Scientist: The target is a DUF6894 domain-containing protein from Phyllobacteriaceae: MPTFSFMYLDCDDVEQEIKGIEFPTPEAARAEALRSAKDLYDEAVEAGQQPSGWAVRVRDKDGKQICEISFDDVKGMAVASPL

The starting binder is this nanobody: EVQLVESGGGLVKPGGSLRLSCAASGFTGRFYYLAWFRQAPGKEREFVSAIRRRGRTYYADSVKGRFTISRDNAKNSLYLQMNSLRAEDTAVYYCARIDGFVSYRYLGTYAYWGQGTLVTVSS

Co-folded model of the target and the binder:
């Protein structure tokens, strides 16, 4: 099964990188990145923060970028599915 | 090094209560959540409950209203208060840390697991 890395960014700095996450397709990885970003945004807002500059970036095992989802991209979205 | 150690399992009668504990150490990074899973004999490991670093909680439908997840950041500890226990709650309970906010359904090398603690609910 294909593997992907998820990077959690703060103003272009990679704060944390998680490698080896398996998804059947790049499209599945992008969908989860969107859900993950919405989760982070909602948590930050609940804590009274304005999470400007945060993003979730996804790359495949070869380093090809699949997507980058900024918190501005998820700001007005409906609540994502739970974990 | 990363460690998760569960405790508090035991034998309890139906309707009883237990509190599980998990001591967590050696972790870094602020994008993660902590969780409890369980595995009954002959079954796959299943999700029980999760808690984010800032306190948002999630529960499997089968345990909602009976189980309460909590954490103590000062002690680096995770807890599961289990009330109104039933025979179907009998399982080995595992503490887990999942790095990132990726759903537990996509588990891989990013998840860390404890050794488990046995809970037996029996007359």
């Amino acid at each position: 099964m294909p593997t992907f890395s998820f990077m959690y960014l703060d103003c272009d700095d990679v704060e944390q990188e998680i490698k080896g996450i398996e998804f059947p397709t790049p499209e599945a990885a992008r969908a989860e990145a969107l859900r993950s970003a919405k989760d982070l945004y909602d948590e930050a807002v609940e804590a009274g923060q304005q999470p400007s500059g945060w993003a979730v970036r996804v790359r495949d095992k070869d380093g090809k970028q699949i997507c980058e989802i900024s918190f501005d991209d998820v700001k007005g979205m409906a609540v994502a599915s739970p974990l | 090094e990363v460690q998760l150690v569960e405790s508090g399992g035991g034998l309890v009668k139906p309707g009883g209560s237990l509190r599980l504990s998990c001591a967590a150490s050696g972790f870094t990074g602020r994008f993660y959540y902590l969780a409890w899973f369980r595995q009954a004999p002959g079954k796959e490991r299943e999700f029980v409950s999760a808690i984010r670093r800032r306190g948002r909680t999630y529960y499997a439908d089968s345990v909602k209203g009976r189980f309460t997840i909590s954490r103590d950041n000062a002690k680096n500890s995770l807890y599961l208060q289990m009330n109104s226990l039933r025979a179907e709650d009998t399982a080995v309970y595992y503490c887990a840390r999942i790095d990132g906010f990726v759903s537990y359904r996509y588990l891989g090398t990013y998840a860390y697991w404890g050794q488990g603690t046995l809970v037996t609910v029996s007359s």

Where do they meet?

Colleague: Numbering each chain sequentially, the target offers strands bearing Phe6, Tyr8, Ile18 and Ile21, an acidic helix bearing Glu32, Asp39, Glu43 and Glu46, and a tail ending in Pro82 and Leu83. The binder's CDR1 lies mainly on the strands, CDR2 mainly on the helix, and CDR3 across both. All structures and outcomes here are model predictions, untested by experiment.

Scientist: With the best design so far as our reference, what does R30Q do?

Colleague: Binder Arg30 forms salt bridges with target Asp10 and Glu15 and rests against Trp54. The mutation is predicted to weaken binding greatly. No reliable pose emerges, but neutral glutamine presumably cannot replace those charge pairs. Arginine stays.

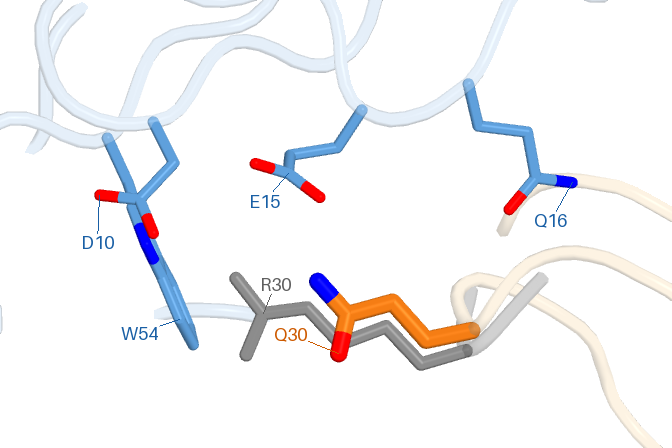
R30Q near target Asp10, Glu15 and Trp54, with the old side chain gray, the new one orange and target residues blue. Each close-up shows one of several predicted models, with close polar atoms joined by dashes; the discussion ignores those that don't recur across predictions.

Scientist: What about Y110N, where the CDR3 tyrosine touches target Ile18 and Ile21?

Colleague: It comes out ahead in the prediction and becomes the reference. Asparagine touches both isoleucines too, while binder Thr109 gains a backbone hydrogen bond with target Gly20. The smaller side chain may let the loop settle against the strand.

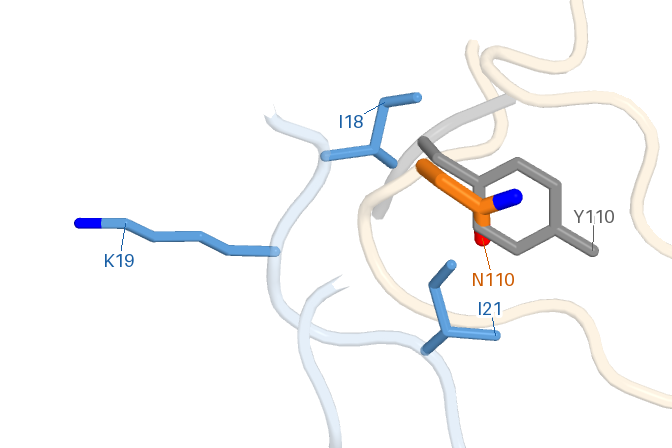
Y110N beside target Ile18, Lys19 and Ile21.

Scientist: Binder Arg105 hydrogen-bonds to the backbone of target Leu83. Suppose R105E is paired with N110Y, over those isoleucines?

Colleague: The predicted effect is strongly negative, so neither is kept. Binder Glu105 finds no stable partner, and although Tyr110 touches the isoleucines, Thr109 loses its bonds to target Lys19 and Gly20. Both mutations may contribute.

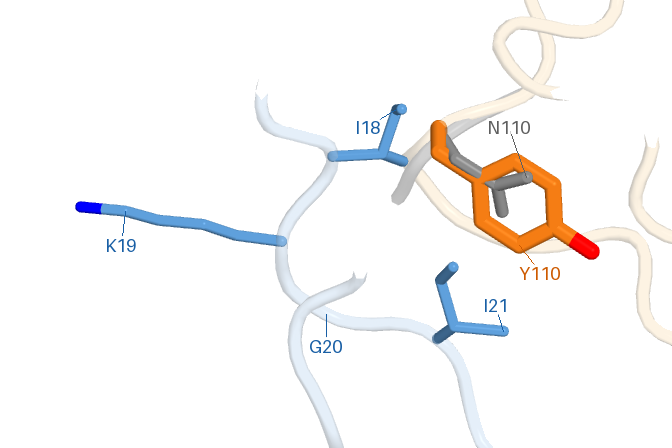
N110Y beside target Ile18, Lys19, Gly20 and Ile21.

Scientist: And Y33I, F101M and Y106R together?

Colleague: Binder Tyr33 touches target Leu83. In CDR3, Phe101 lies on target Leu40 with its backbone bonded to Tyr8, Arg35 and Ser36, and binder Tyr106 meets target Phe23, Pro24 and Glu32. This design falls far behind in the prediction and is dropped. It has no dependable pose; removing three rings probably costs packing, though no single mutation can be blamed.

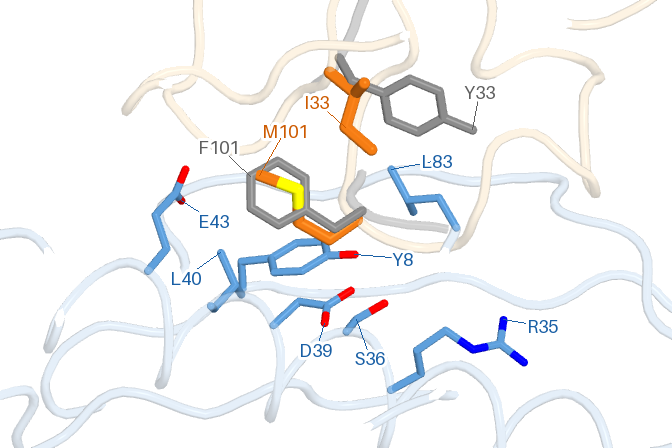
F101M and Y33I with target Tyr8, Arg35, Leu40 and Leu83.

Scientist: What of Y58L in CDR2 with Y104F in CDR3?

Colleague: Both tyrosines touch target Leu83, and the first also Pro82. The pair is predicted to stabilize the complex and is carried forward. Binder Leu58 touches target Pro82, while Phe104 contacts both tail residues and bonds backbone to backbone with the proline. Binder Tyr33 gains a hydrogen bond to target Asp39, and framework Phe47 meets target Leu83. A less polar surface plausibly suits this hydrophobic tail.

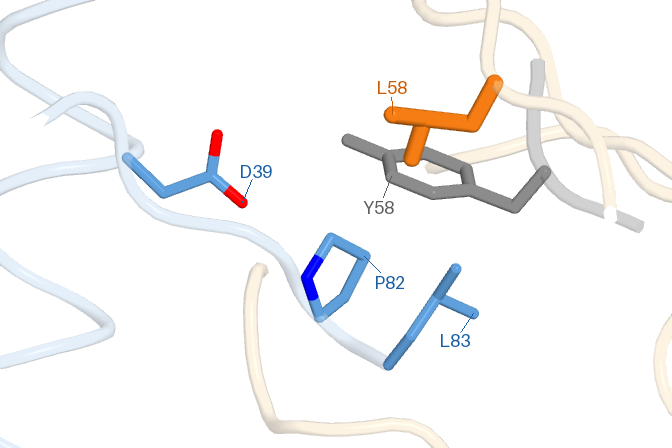
Y58L with target Asp39, Pro82 and Leu83.

Scientist: Binder Val102 sits against target Phe6, Ile21 and Glu32. How does V102I fare?

Colleague: It is predicted to strengthen binding and joins the reference. Isoleucine still touches target Phe6 and Ile21, and binder Asn110 picks up contact with that same isoleucine. The extra carbon may fill this hydrophobic patch better.

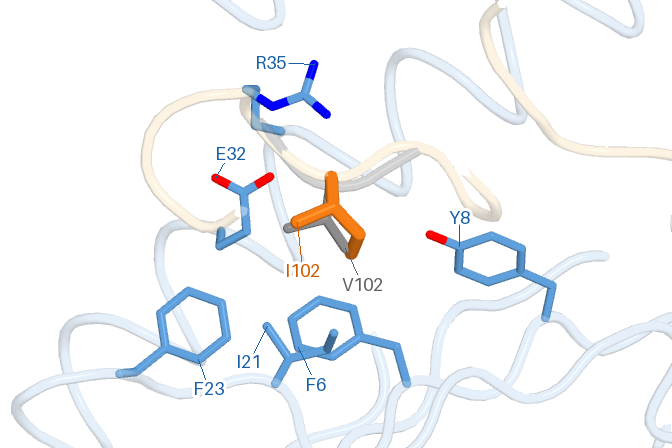
V102I among target Phe6, Tyr8, Ile21 and Glu32.

Scientist: And F101Y, where the ring lies along target Asp39, Leu40 and Glu43?

Colleague: That is predicted to be neutral, so phenylalanine remains. Tyrosine preserves the contacts and adds a hydrogen bond to target Glu43, perhaps merely replacing bonds to water.

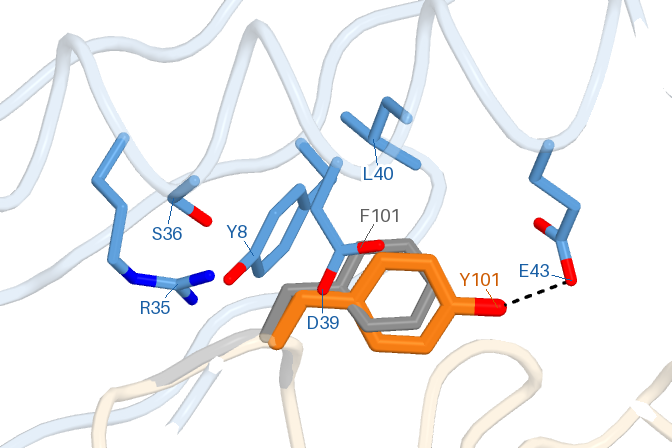
F101Y beside target Tyr8, Asp39, Leu40 and Glu43.

Scientist: What does R105E do alone?

Colleague: Binder Arg105 now only grazes target Leu83. The mutation is predicted to be deleterious and is left out. Glutamate makes no lasting contact, binder Tyr33 loses target Asp39 and Pro82, and binder Phe47 loses target Leu83. Added negative charge may be unwelcome near an acidic target.

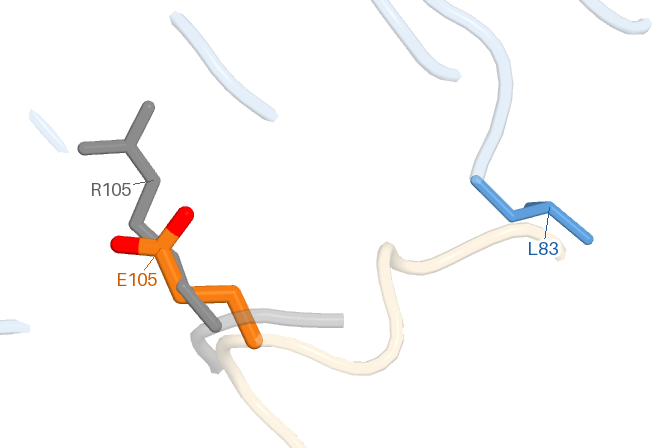
R105E near target Leu83.

Scientist: How about F104Y, at the ring touching target Pro82 and Leu83?

Colleague: It comes out behind in the prediction. Tyrosine keeps target Leu83 but loses both the packing and the backbone bond with Pro82. This isolates half of the earlier pair: binder Phe104 matters in its own right and stays, probably because a hydroxyl fits poorly against the tail.

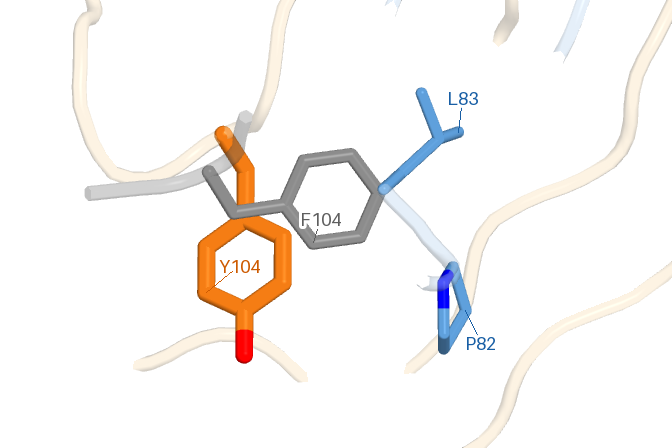
F104Y beside target Pro82 and Leu83.

Scientist: Binder Thr109 hydrogen-bonds to the backbone of target Lys19. What happens with T109N?

Colleague: The prediction is essentially unchanged, and threonine is retained. Asparagine makes the same bond, suggesting either small polar residue serves.

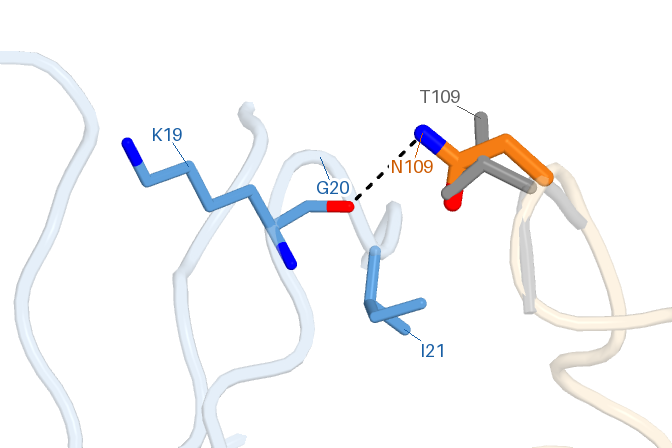
T109N beside target Lys19, Gly20 and Ile21.

Scientist: And D99L, where the CDR3 aspartate just brushes target Gln16 and Ile18?

Colleague: It is predicted to destabilize the complex severely and is discarded. Leucine rests on target Ile18, but the hydrogen bond to target Tyr8 shifts from binder Phe101 to Gly100, and binder Arg52 loses its links to target Glu46 and the Asp39 backbone. Aspartate may help shape the loop despite touching little.

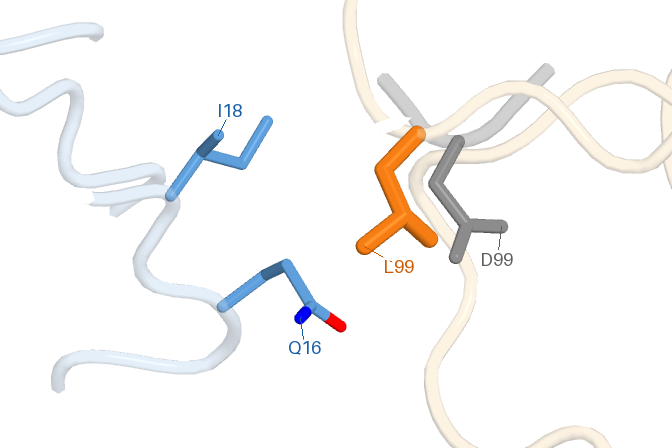
D99L near target Gln16 and Ile18.

Scientist: What about combining F31N, Y33M and F104E?

Colleague: Binder Phe31 nestles against target Tyr8, Gln16 and Leu40, binder Tyr33 engages target Asp39 and Pro82, and binder Phe104 holds the tail. The predicted effect is sharply negative, and the reference stands. With no trustworthy pose, I can only suspect the combined loss of aromatic packing.

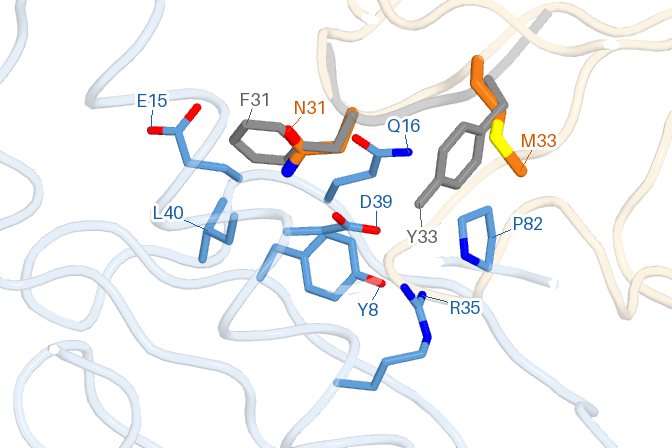
F31N and Y33M overlaid on the reference pose, with target Tyr8, Gln16, Asp39 and Pro82.

Scientist: Binder Ser103 hydrogen-bonds to target Glu32 and Arg35 and touches Pro82. What does S103A change?

Colleague: It comes out level in the prediction, so serine stays. Alanine keeps the backbone bond to target Glu32 and the Pro82 contact, so the hydroxyl appears dispensable.

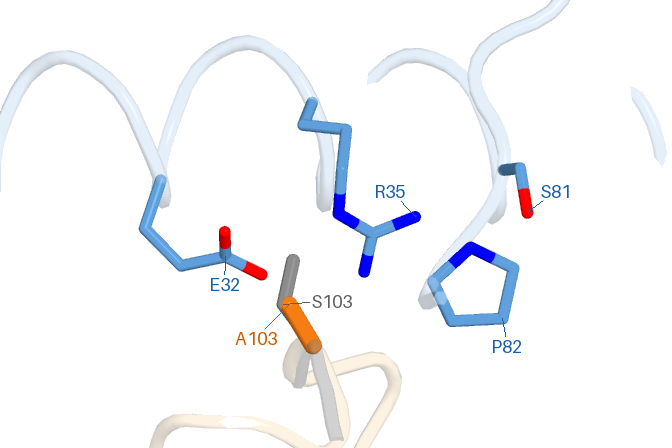
S103A among target Glu32, Arg35 and Pro82.

Scientist: And F31D, R56S and D99G, one in each CDR?

Colleague: Binder Phe31 covers target Tyr8, Gln16 and Leu40, binder Arg56 pairs with target Glu46, and binder Asp99 skims target Gln16 and Ile18. Together the mutations are predicted to weaken binding drastically, and none is kept. The pose is uncertain; lost packing, a lost salt bridge and a looser loop could all contribute.

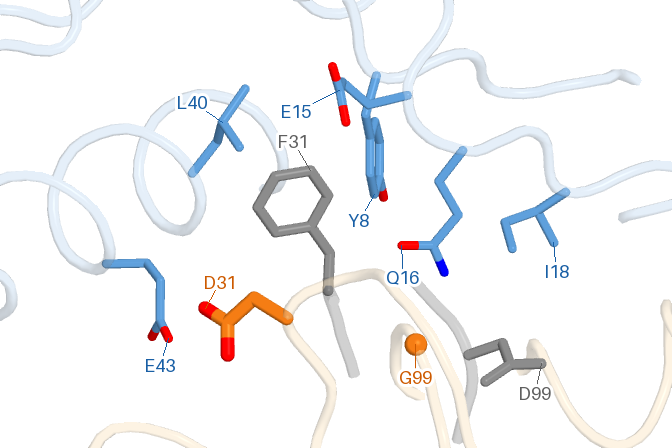
F31D and D99G overlaid on the reference pose, with target Tyr8, Gln16, Ile18 and Leu40.

Scientist: How does L58K with G100P compare?

Colleague: Binder Leu58 contacts target Pro82, while binder Gly100 lightly touches target Tyr8, Gln16 and Ile18. The design lands far behind in the prediction and is set aside. There is no reliable pose to explain it, though proline could distort CDR3 and lysine may suit the hydrophobic tail poorly.

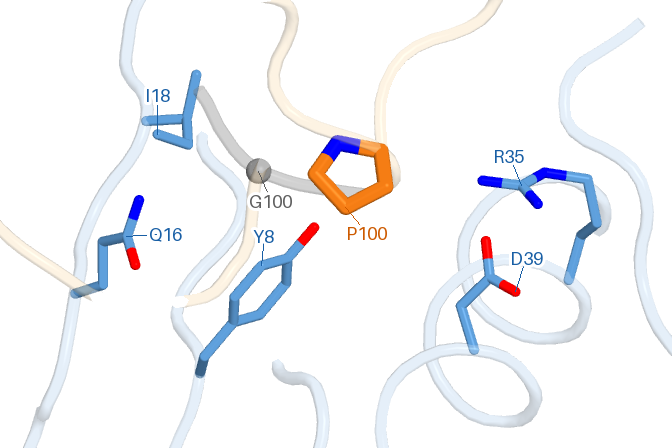
G100P overlaid on the reference pose, with target Tyr8, Gln16 and Ile18.

Scientist: What about R52A, R53Y and R54K in CDR2?

Colleague: Binder Arg52 forms salt bridges with target Asp39, Glu43 and Glu46. Its neighbor Arg53 hardly reaches target Glu43, and binder Arg54 lies against target Glu43 and Ala47. The trio is predicted to be beneficial and becomes the reference. All three new residues contact target Glu43; the tyrosine also meets Leu40 and hydrogen-bonds to Gln49, and the lysine touches Ala47 and Gln49. Binder Arg56 switches its salt bridge from target Glu46 to Asp39. A closer fit along the helix may outweigh the lost charge pairs, but the credit cannot be divided.

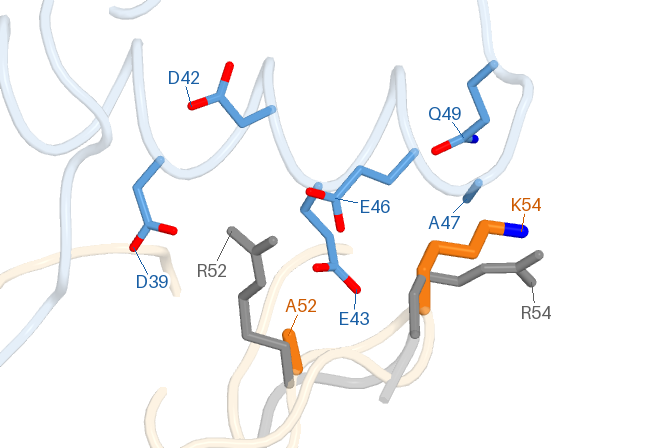
R54K and R52A with target Asp39, Glu43, Glu46, Ala47 and Gln49.

Scientist: And Y33S, where the CDR1 tyrosine bonds to target Asp39 and leans on Pro82?

Colleague: It is predicted to be highly deleterious, so tyrosine stays. Serine has no persistent contact, and binder Tyr53 loses target Leu40, Glu43 and Gln49. Serine is probably too short to bridge helix and tail.

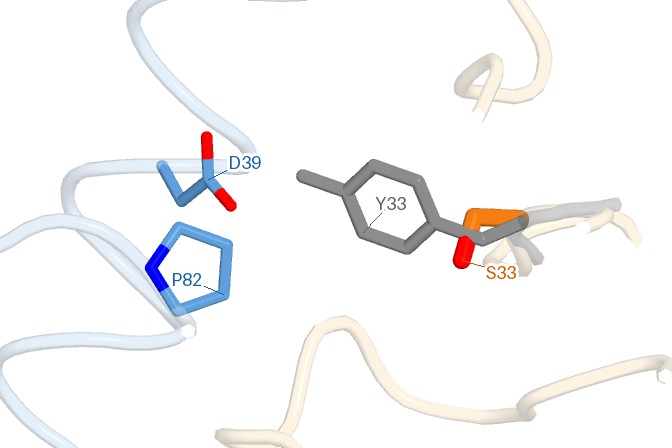
Y33S near target Asp39 and Pro82.

Scientist: Which design is best overall?

Colleague: The one carrying R52A, R53Y, R54K, Y58L, V102I, Y104F and Y110N, which has a confidently modelled interface and comes out far ahead of the start in the prediction: EVQLVESGGGLVKPGGSLRLSCAASGFTGRFYYLAWFRQAPGKEREFVSAIAYKGRTLYADSVKGRFTISRDNAKNSLYLQMNSLRAEDTAVYYCARIDGFISFRYLGTNAYWGQGTLVTVSS

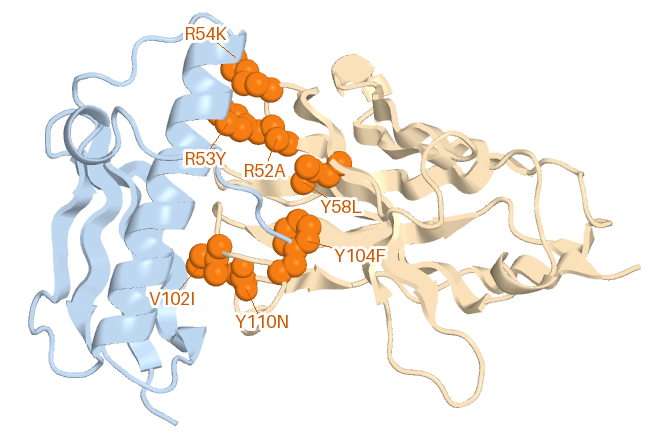
The final complex, with the target pale blue, the binder pale orange and side chains differing from the start as orange spheres.

Scientist: So what does this target want from a binder?

Colleague: Toward the target's strands, the predictions favor binder Arg30 for the acidic pair, Ile102 for the hydrophobic patch, and asparagine over tyrosine at 110. Along the helix, they favor an aromatic ring at binder position 101 and the Ala52, Tyr53 and Lys54 combination, with Arg56 supplying salt bridges. For the tail, they favor binder Phe104 alongside Leu58, with Tyr33 reaching across to the helix. Binder Phe31 and Tyr106 also seem worth keeping, though neither is changed alone.

Conservative swaps at binder positions 101, 103 and 109 appear tolerated. The predictions disfavor glutamine at 30, serine at 33, a hydroxyl on the ring at 104, negative charge at 105, and leucine replacing Asp99, which shows that a residue can matter while hardly touching the target.